A nanobody for 5-formyltetrahydrofolate cyclo-ligase, one variant at a time

The target is 5-formyltetrahydrofolate cyclo-ligase from Rhodohalobacter: MSSTELKSQKKAVRKHFLQVRSNISDQDKNKANQRIFESVIELEQFKSAETIHIYASMEERNEVDTFHLIEYSLEAGKKVLVPVMQKDAKLIHCEIGSINSFEKNSWGVPEPIDQTPAESCNPDVIFVPMVAGDLEKNRIGYGKGYYDRFLKSVSGTKIGLLFEKQLSTKKLPTGPFDVALDLLITENQTIV
The starting binder is a nanobody, numbered straight along its chain: QVQLQESGGGLVQAGGSLRLSCAAAGRTDSIVLMGWFRQAPGKEREFVGTMFWKSGNPYYADSVKGRFIISRDNAKNTVYLQMNSLKPEDTAVYYCAAYVPLSVRRRGGRYWGQGTQVTVSS

Co-folded model of the target and the binder:
Amino acid sequence: MSSTELKSQKKAVRKHFLQVRSNISDQDKNKANQRIFESVIELEQFKSAETIHIYASMEERNEVDTFHLIEYSLEAGKKVLVPVMQKDAKLIHCEIGSINSFEKNSWGVPEPIDQTPAESCNPDVIFVPMVAGDLEKNRIGYGKGYYDRFLKSVSGTKIGLLFEKQLSTKKLPTGPFDVALDLLITENQTIV
Amino acid sequence: QVQLQESGGGLVQAGGSLRLSCAAAGRTDSIVLMGWFRQAPGKEREFVGTMFWKSGNPYYADSVKGRFIISRDNAKNTVYLQMNSLKPEDTAVYYCAAYVPLSVRRRGGRYWGQGTQVTVSS
């Protein structure tokens, strides 16, 4: 499959699942978010983790809510690292100390107020945003390559959070630079 | 170990109010969240609401927002559920839950009380 064909297939899949996600009712999302939260905090890899890497979820994109997990992790005494997007598909990773350490930027994206990069990033668990996942734990993200680059540099458990309807029954299009995850968690199941 | 004791269940007419209590005992110093779930006959146990112990931030299921209020008494290690404007569909066994992280003792996780029956008659 050519690079152009792969990008075209990913774009089509991304468009489809963004639409599917946007059609989930607020009530169903709220129930799903709570069930996902419950599944994560009972997961042995999460319970034993001392350092968590987790994205700040965008409600406007209908992402799985991560702020409940962030607050839990902070109150449980875990170190919490949050990514901030930079140029050229690079991330910096900022430690936060409070759920009140976020503000939305001019694009509506929640970001740490203090963007001083952490001196090191060796998380035990990494939560990964996605638009779609499959039963082999492949994912389709937003198409910018941020996480594919980052995930190659860390050895912690890589966990995808998605709603059940974002789980494809068909194998997702993948290329040589895509990184499969260790676990996917929906409101209905955990895929190992 | 954390032990949870619920109280305050009973029979109430629709539109009425009831307050549930849950006292925590044992290793309570590491509790992160406390809250409430409920289970109606023939249904799965469902989330009602929780409160973070340090911040006091509450979270509620959509079905109870505006009607139920979680509060706490730190001196008594007790969480409360004030249930107002009760409906027949609120009829369930209500379970207290407490969440304790694993990182210090490897005995973390979610602990449950025995449950208390709430019945709302029409």
The structures and the verdicts on binding are all computed, and no experiment stands behind them.

May I ask, if you don't mind, whether arginine in place of Ser55 is predicted to be bad news for the binding of the nanobody? Ser55 sits in the second CDR loop. Its side chain hydrogen-bonds to the target's Glu71 and Glu75, and its backbone also bonds to Glu75.

Result: Yes, it's bad news; predicted binding is far worse, and the starting design remains the best design so far. The model no longer settles on a reliable placement for residue 55. Arginine's charge should suit two glutamates, so its bulk is the likelier problem, though that is an inference.

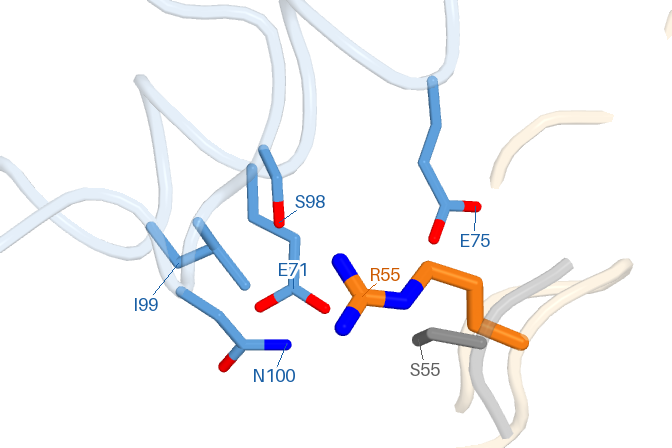
Arginine in place of Ser55, laid onto the earlier design's pose, with the old side chain gray, the new one orange and the target's Glu71, Glu75, Ser98, Ile99 and Asn100 blue. Dashes in these pictures mark polar contacts in a single prediction; some don't hold up in repeat predictions, and the text doesn't count them.

Is this binder predicted to be improved by tyrosine in place of Ser55? The position is the same, and so are the contacts at stake: the serine's hydrogen bonds to Glu71 and Glu75 of the target.

Result: It appears not; predicted binding worsens by a large margin, and the best design so far is unchanged. Again the model finds no dependable position for the new side chain. Tyrosine can hydrogen-bond, as serine can, but it is much larger, so lack of room probably explains both failures at this site.

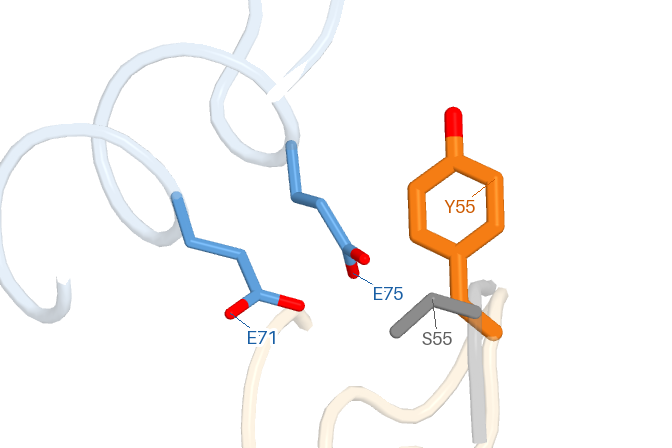
Tyrosine in place of Ser55, laid onto the earlier design's pose, with the target's Glu71 and Glu75.

With respect to the target, would you kindly let me know whether the variant with methionine in place of Pro101 is predicted to be an improvement on the best design so far? Pro101 is in the third CDR loop, where it rests against the target's Ala76.

Result: No, roughly equal by prediction, so the mutation is not carried forward. The binder now sits differently on the target, and Met101 meets Asn33, Gln34, Phe37 and His68 instead of Ala76. One plausible reading is that the new contacts, some of them with greasy or aromatic surface, make up for the one given away.

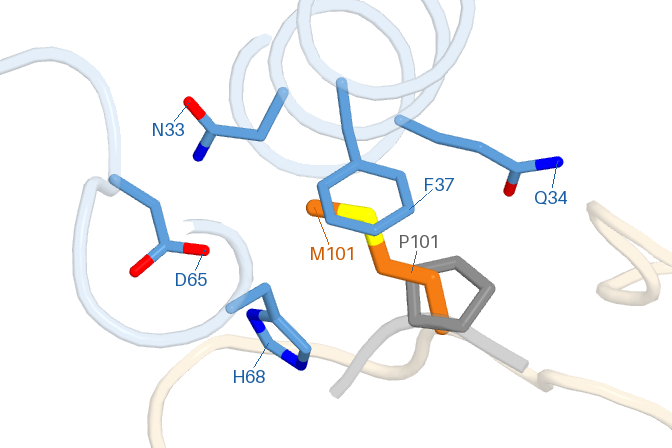
Methionine in place of Pro101, the old binder laid onto the new pose, with the target's Asn33, Gln34, Phe37, Asp65 and His68.

True or false: the variant with methionine in place of Arg110 is predicted to bind the target less tightly than the best design so far does. Arg110, late in the third CDR loop, forms salt bridges with the target's Glu38 and Glu42, and its backbone hydrogen-bonds to Glu42.

Result: True, it is predicted to bind less tightly, and the mutation is dropped. Met110 has only a glancing contact with Glu42, and the binder's Tyr99 loses its hydrogen bond and its packing against Glu38. Methionine has no charge to offer two acidic residues, which probably accounts for much of the loss.

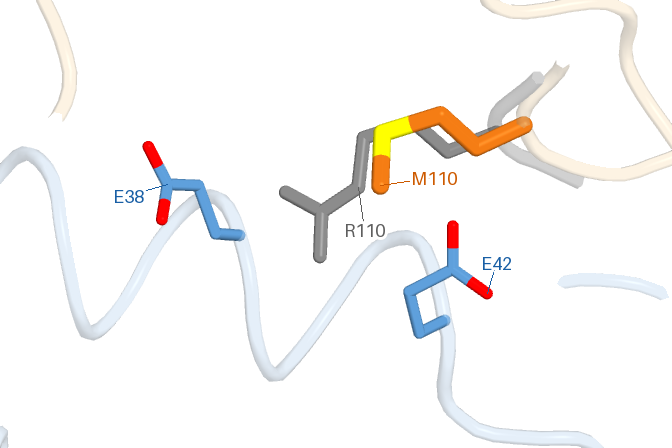
Methionine in place of Arg110, with the target's Glu38 and Glu42.

Are four mutations together, all in the third CDR loop, predicted to be bad news for the binding of the nanobody: phenylalanine in place of Tyr99, tyrosine in place of Pro101, phenylalanine in place of Leu102 and aspartate in place of Arg110? In the best design so far, Tyr99 hydrogen-bonds to the target's Glu38 and packs against Glu38, Ile41 and Tyr72. Pro101 rests on Ala76, Leu102 lies against Lys47 and Ser48, and Arg110 pairs with Glu38 and Glu42.

Result: Yes, it's bad news; predicted binding is far worse, and none of the four is kept. The binder shifts on the target. Phe99 meets Phe37 and Tyr72; Tyr101 reaches Asn33, Gln34, Phe37 and His68 and hydrogen-bonds to Asp65; Phe102 only grazes Asn30. Asp110 ends up near Glu75, an unfavorable pairing of like charges, but the mutations came together and the blame can't be divided.

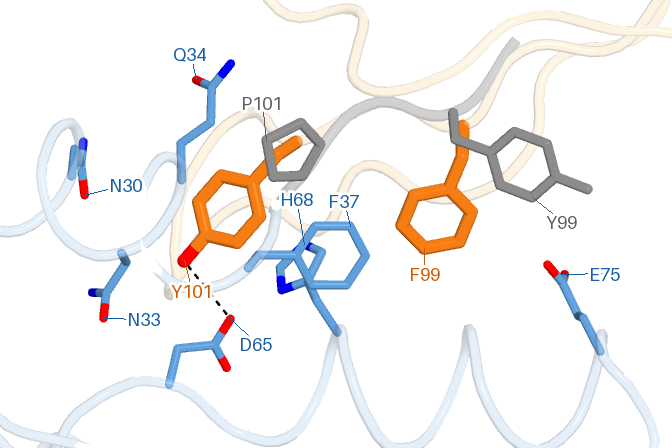
Tyrosine in place of Pro101 and phenylalanine in place of Tyr99, the old binder laid onto the new pose, with the target's Asn30, Asn33, Gln34, Phe37, Asp65, His68 and Glu75.

Is the binder predicted to be improved by isoleucine in place of Pro101? The proline's only contact is with Ala76 of the target.

Result: It appears not; predicted binding worsens by a large margin, and the proline stays. The binder again takes up a different position, with Ile101 against Gln34, Phe37 and His68. Methionine made much the same contacts without a predicted loss, so the contacts don't explain this result.

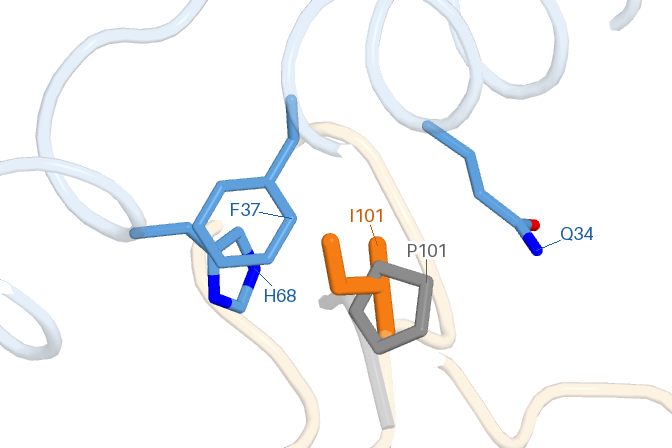
Isoleucine in place of Pro101, the old binder laid onto the new pose, with the target's Gln34, Phe37 and His68.

Would you kindly let me know whether the variant with glutamate in place of Val104 is predicted to be an improvement on the best design so far? Val104 is in the third CDR loop and has no lasting contact with the target.

Result: Yes, a predicted improvement, and this variant becomes the best design so far. Glu104 doesn't hold on to the target either. The one change noted nearby is that the binder's Arg107 comes close to the target's Lys47, and two positive charges should not attract. The contacts leave the gain unexplained.

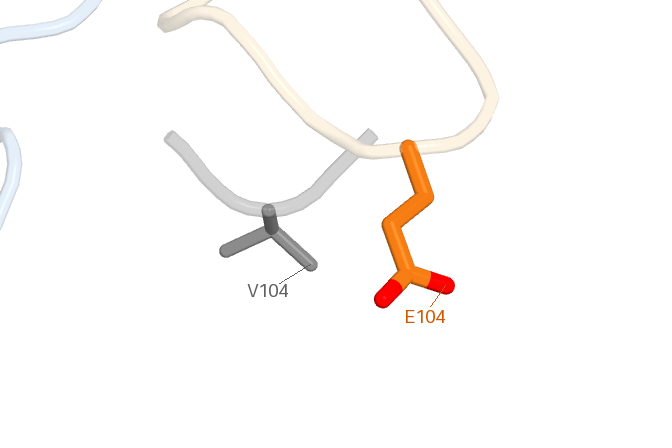
Glutamate in place of Val104, the old binder laid onto the new pose, with no target residue close enough to be drawn.

True or false: the variant with glutamine in place of Gly108 is predicted to bind the target less tightly than the best design so far does. Gly108, in the third CDR loop, makes only slight contact with the target's Lys47.

Result: True, it is predicted to bind less tightly, and the glycine stays. Gln108 touches Lys47 no more firmly. Meanwhile Leu102 leaves Ser48, the backbone of Arg110 gives up its hydrogen bond to Glu42, and Arg107 moves away from Lys47. The cost probably lies in those neighbors, since the new side chain gains nothing of its own here.

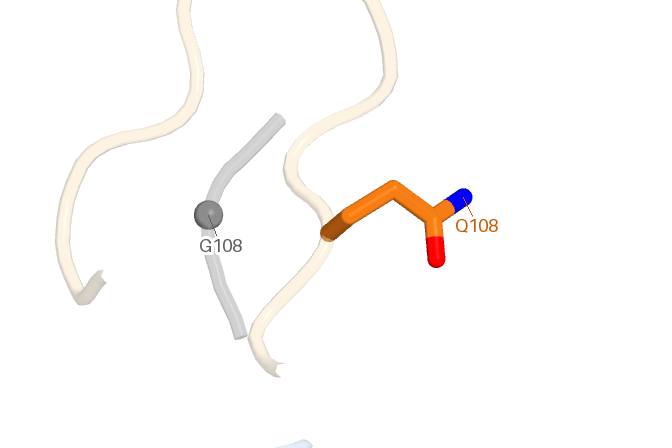
Glutamine in place of Gly108, with no target residue close enough to be drawn.

May I ask whether leucine in place of Phe52 is predicted to be bad news for the nanobody's binding? Phe52 is in the second CDR loop and packs against the target's His68, Glu71, Tyr72 and Glu75.

Result: Yes, it's bad news; predicted binding is far worse, and the phenylalanine is kept. Leu52 still meets Glu71, Tyr72 and Glu75 but not His68. The backbone of Trp53 gains a hydrogen bond to Glu75, while Tyr99 loses its bond to and packing on Glu38. Leucine is greasy but smaller and has no aromatic ring, which may be what the site misses.

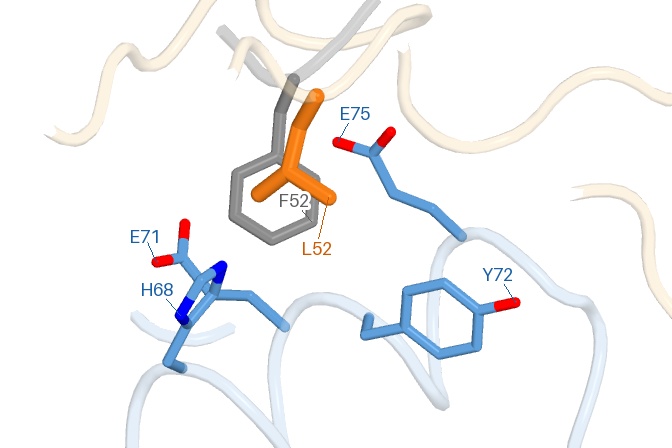
Leucine in place of Phe52, with the target's His68, Glu71, Tyr72 and Glu75.

Is the binder predicted to be improved by aspartate in place of Leu102? This leucine of the third CDR loop packs on Lys47 and Ser48 of the target.

Result: It appears not; nothing much changes in the prediction, and the leucine stays. Asp102 still lies against Lys47 but leaves Ser48, and Tyr99 loses its packing on Tyr72. Aspartate's negative charge near a lysine may offset the lost greasy contact, although no salt bridge forms.

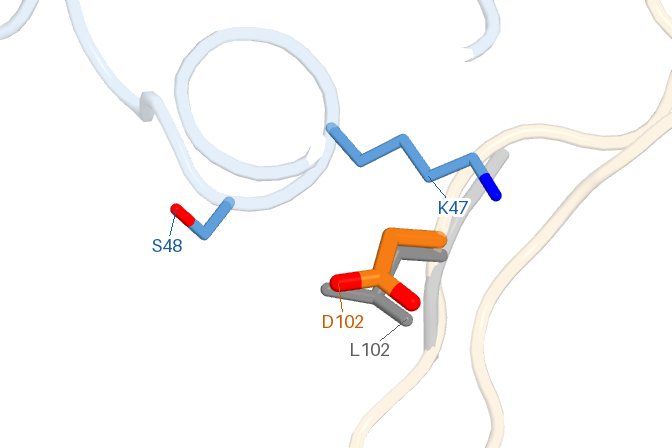
Aspartate in place of Leu102, with the target's Lys47 and Ser48.

Is the variant with glutamate in place of Gly109 predicted to be an improvement on the best design so far? Gly109, in the third CDR loop, lightly brushes the target's Glu42 and Lys47.

Result: No, a large step backward by prediction, so the glycine is kept. Glu109 finds no stable partner on the target. Tyr99 no longer packs on Glu38, and Leu102 leaves both Lys47 and Ser48. A charge that goes unpaired while its neighbors lose contact is a likely reason.

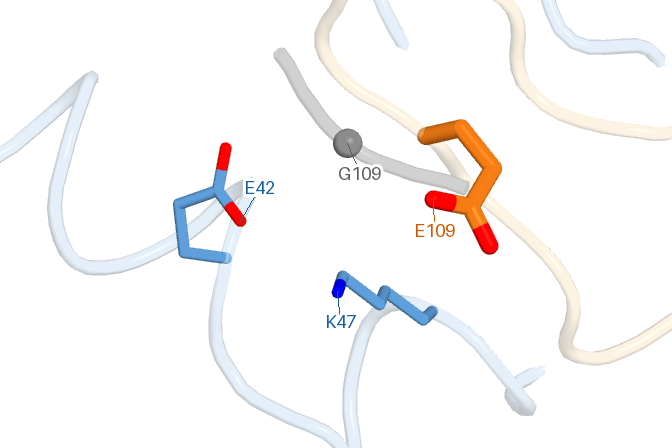
Glutamate in place of Gly109, with the target's Glu42 and Lys47.

True or false: the variant with alanine in place of Phe52 is predicted to bind the target less tightly than the best design so far does. The phenylalanine's contacts are His68, Glu71, Tyr72 and Glu75 of the target.

Result: True, it is predicted to bind far less tightly, and Phe52 stays. Ala52 keeps only Glu71 and Glu75. Some new contacts appear: Phe47 packs on His68, Thr50 hydrogen-bonds to it, and the backbone of Trp53 bonds to Glu75. Leu102 loses Ser48, however, and the backbone of Arg110 loses Glu42. As with leucine, the likely shortfall is the large aromatic side chain.

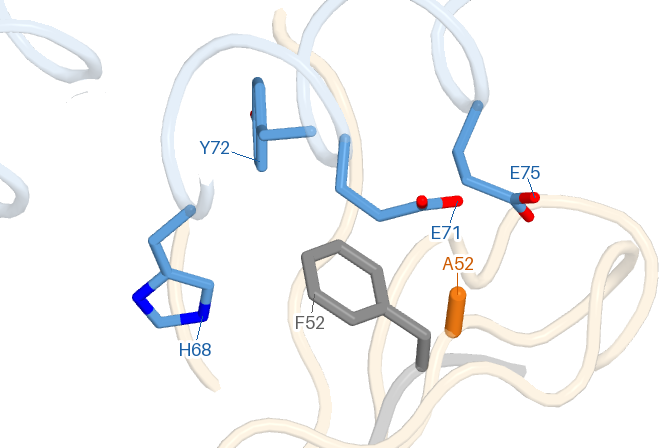
Alanine in place of Phe52, with the target's His68, Glu71, Tyr72 and Glu75.

Is methionine in place of Pro101, now made in the design that carries Glu104, predicted to be bad news for binding? The proline still rests on the target's Ala76.

Result: Yes, it's bad news; predicted binding is far worse, and the proline stays. The binder shifts once more, and Met101 meets Asn33, Gln34, Phe37 and His68, just as it did in the starting design, where the prediction was roughly level. The contacts don't show why the two backgrounds differ.

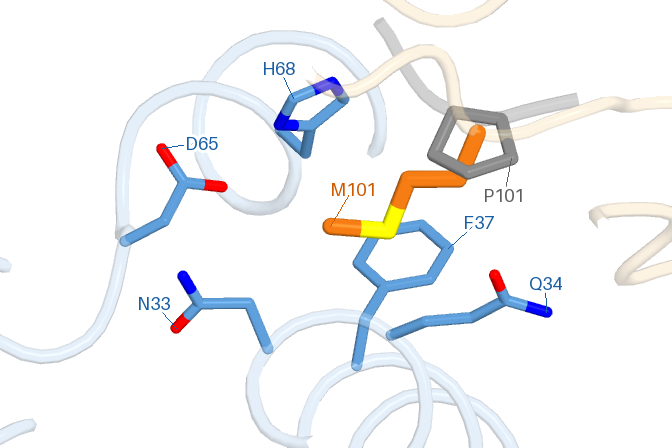
Methionine in place of Pro101, the old binder laid onto the new pose, with the target's Asn33, Gln34, Phe37, Asp65 and His68.

Is the binder predicted to be improved by histidine in place of Tyr59? Tyr59, in the second CDR loop, packs on the target's His68 and hydrogen-bonds to Glu71.

Result: It appears not; predicted binding is about the same, and the tyrosine stays. His59 keeps the packing on His68 but loses the bond to Glu71. Both side chains are aromatic, which may be why the swap costs so little.

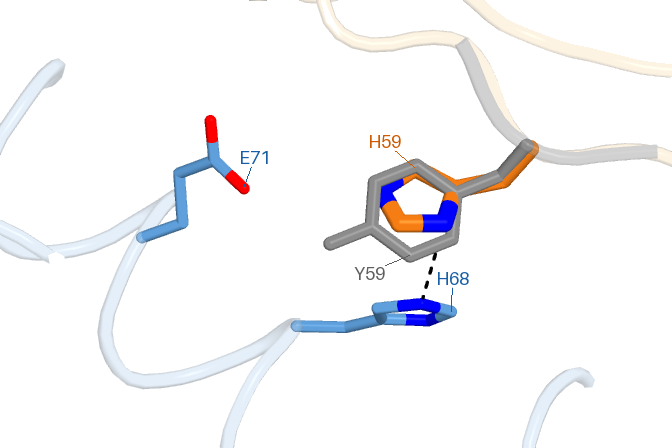
Histidine in place of Tyr59, with the target's His68 and Glu71.

Would you let me know whether the variant with asparagine in place of Pro101 is predicted to be an improvement on the best design so far? As before, the proline has only its packing on the target's Ala76.

Result: Yes, a predicted improvement, and this variant becomes the best design so far. Asn101 still packs on Ala76, and its side chain adds a hydrogen bond to that residue's backbone. This comes despite losses elsewhere: Tyr99 gives up its bond to and packing on Glu38, and Leu102 leaves Lys47. The likely advantage is a polar side chain that can form a bond proline's cannot.

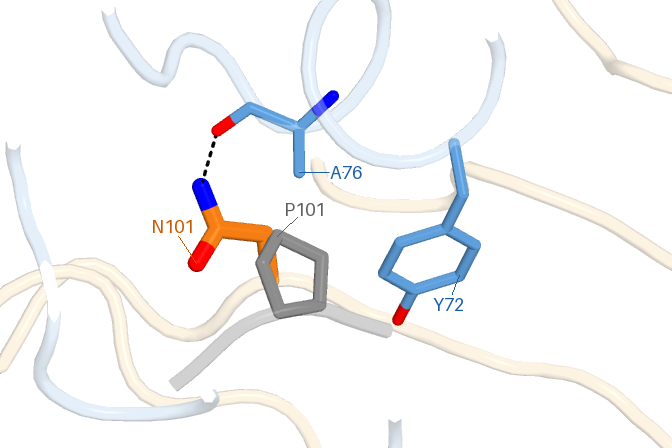
Asparagine in place of Pro101, with the target's Tyr72 and Ala76.

True or false: the variant with tyrosine in place of Arg107 is predicted to bind the target less tightly than the best design so far does. Arg107, in the third CDR loop, has no firm contact with the target in this design.

Result: True, it is predicted to bind less tightly, and the arginine stays. Tyr107 finds no lasting contact either. The only recorded loss is the packing of the binder's Asp62 on the target's Asn30, which is too little to explain the result.

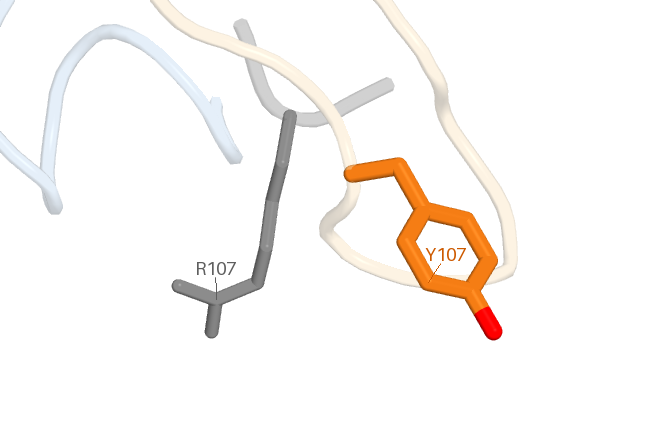
Tyrosine in place of Arg107, the old binder laid onto the new pose, with no target residue close enough to be drawn.

Are four mutations together predicted to be bad news for binding: leucine in place of Pro58, aspartate in place of Tyr99, glutamine in place of Gly108 and glutamate in place of Gly109? Pro58 is in the second CDR loop and doesn't hold on to the target; the others are in the third. Tyr99 now packs on the target's Ile41 and Tyr72, while Gly108 barely meets Lys47 and Gly109 has no stable contact.

Result: No, it's good news; predicted binding is better, and this variant becomes the best design so far. Asp99 hydrogen-bonds to Tyr72 and packs on it. Gln108 packs on Tyr72 and Ala76 and hydrogen-bonds to Lys78, and Glu109 forms a salt bridge with Lys47. Arg107 also packs on Lys47 despite the like charge, Tyr59 gains Glu71, and Phe52 leaves His68. Leu58 touches nothing lasting. The new polar and charged pairings probably help, but no single mutation can be credited, and the changes at 108 and 109 were each predicted to be harmful alone in an earlier design.

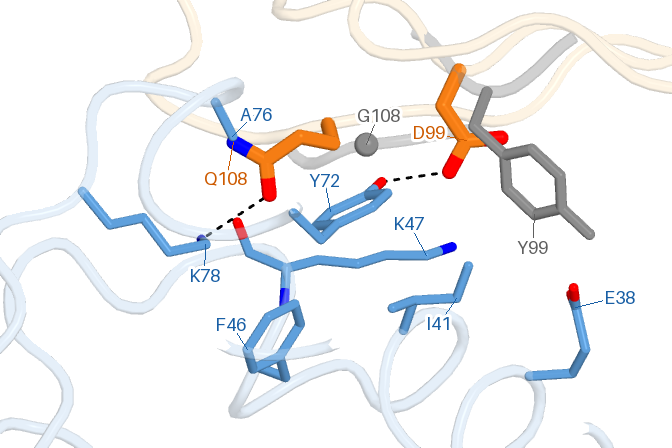
Glutamine in place of Gly108 and aspartate in place of Tyr99, with the target's Glu38, Ile41, Phe46, Lys47, Tyr72, Ala76 and Lys78.

The last variant is the overall best, predicted to bind far better than the starting design. It carries Leu58, Asp99, Asn101, Glu104, Gln108 and Glu109: QVQLQESGGGLVQAGGSLRLSCAAAGRTDSIVLMGWFRQAPGKEREFVGTMFWKSGNLYYADSVKGRFIISRDNAKNTVYLQMNSLKPEDTAVYYCAADVNLSERRRQERYWGQGTQVTVSS

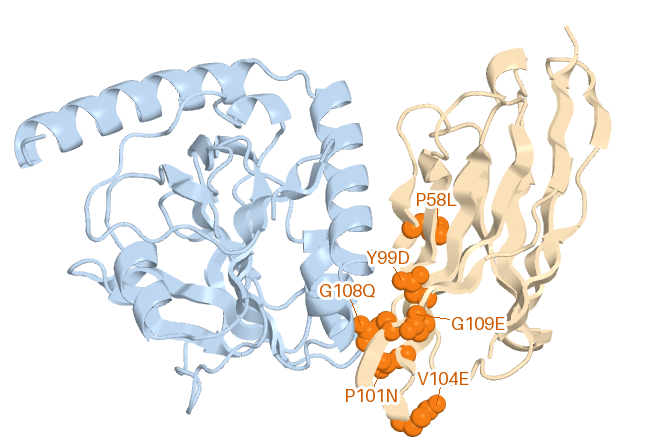
The whole final complex, with the target pale blue, the binder pale orange and the side chains that differ from the start shown as orange spheres.

What does this target want from a binder? The predictions favor a large aromatic side chain at position 52, against Glu71, Tyr72 and Glu75; leucine and alanine both fall far short there. Position 55 favors a small, polar residue that bonds to Glu71 and Glu75, and bulky replacements are best avoided. Position 59 accepts either tyrosine or histidine against His68.

In the third CDR loop, position 101 favors asparagine, which holds Ala76; isoleucine is a poor choice, and methionine is unreliable. Position 110 favors arginine facing the acidic Glu38 and Glu42, rather than neutral methionine. Aspartate there is doubtful, having been tried only in company. Position 102 tolerates leucine or aspartate near Lys47. Glutamate at 104 and arginine at 107 are favored for reasons the contacts don't reveal.

Aspartate at 99, glutamine at 108 and glutamate at 109 are favored as a set, along with leucine at 58, whose own share is unknown. Adding the mutations at 108 or 109 singly is a risk. The wider lesson is to match charge to the surface, with acidic side chains near Lys47 and basic ones near Glu38 and Glu42, and to check that a new side chain finds a partner without pulling its neighbors away from theirs.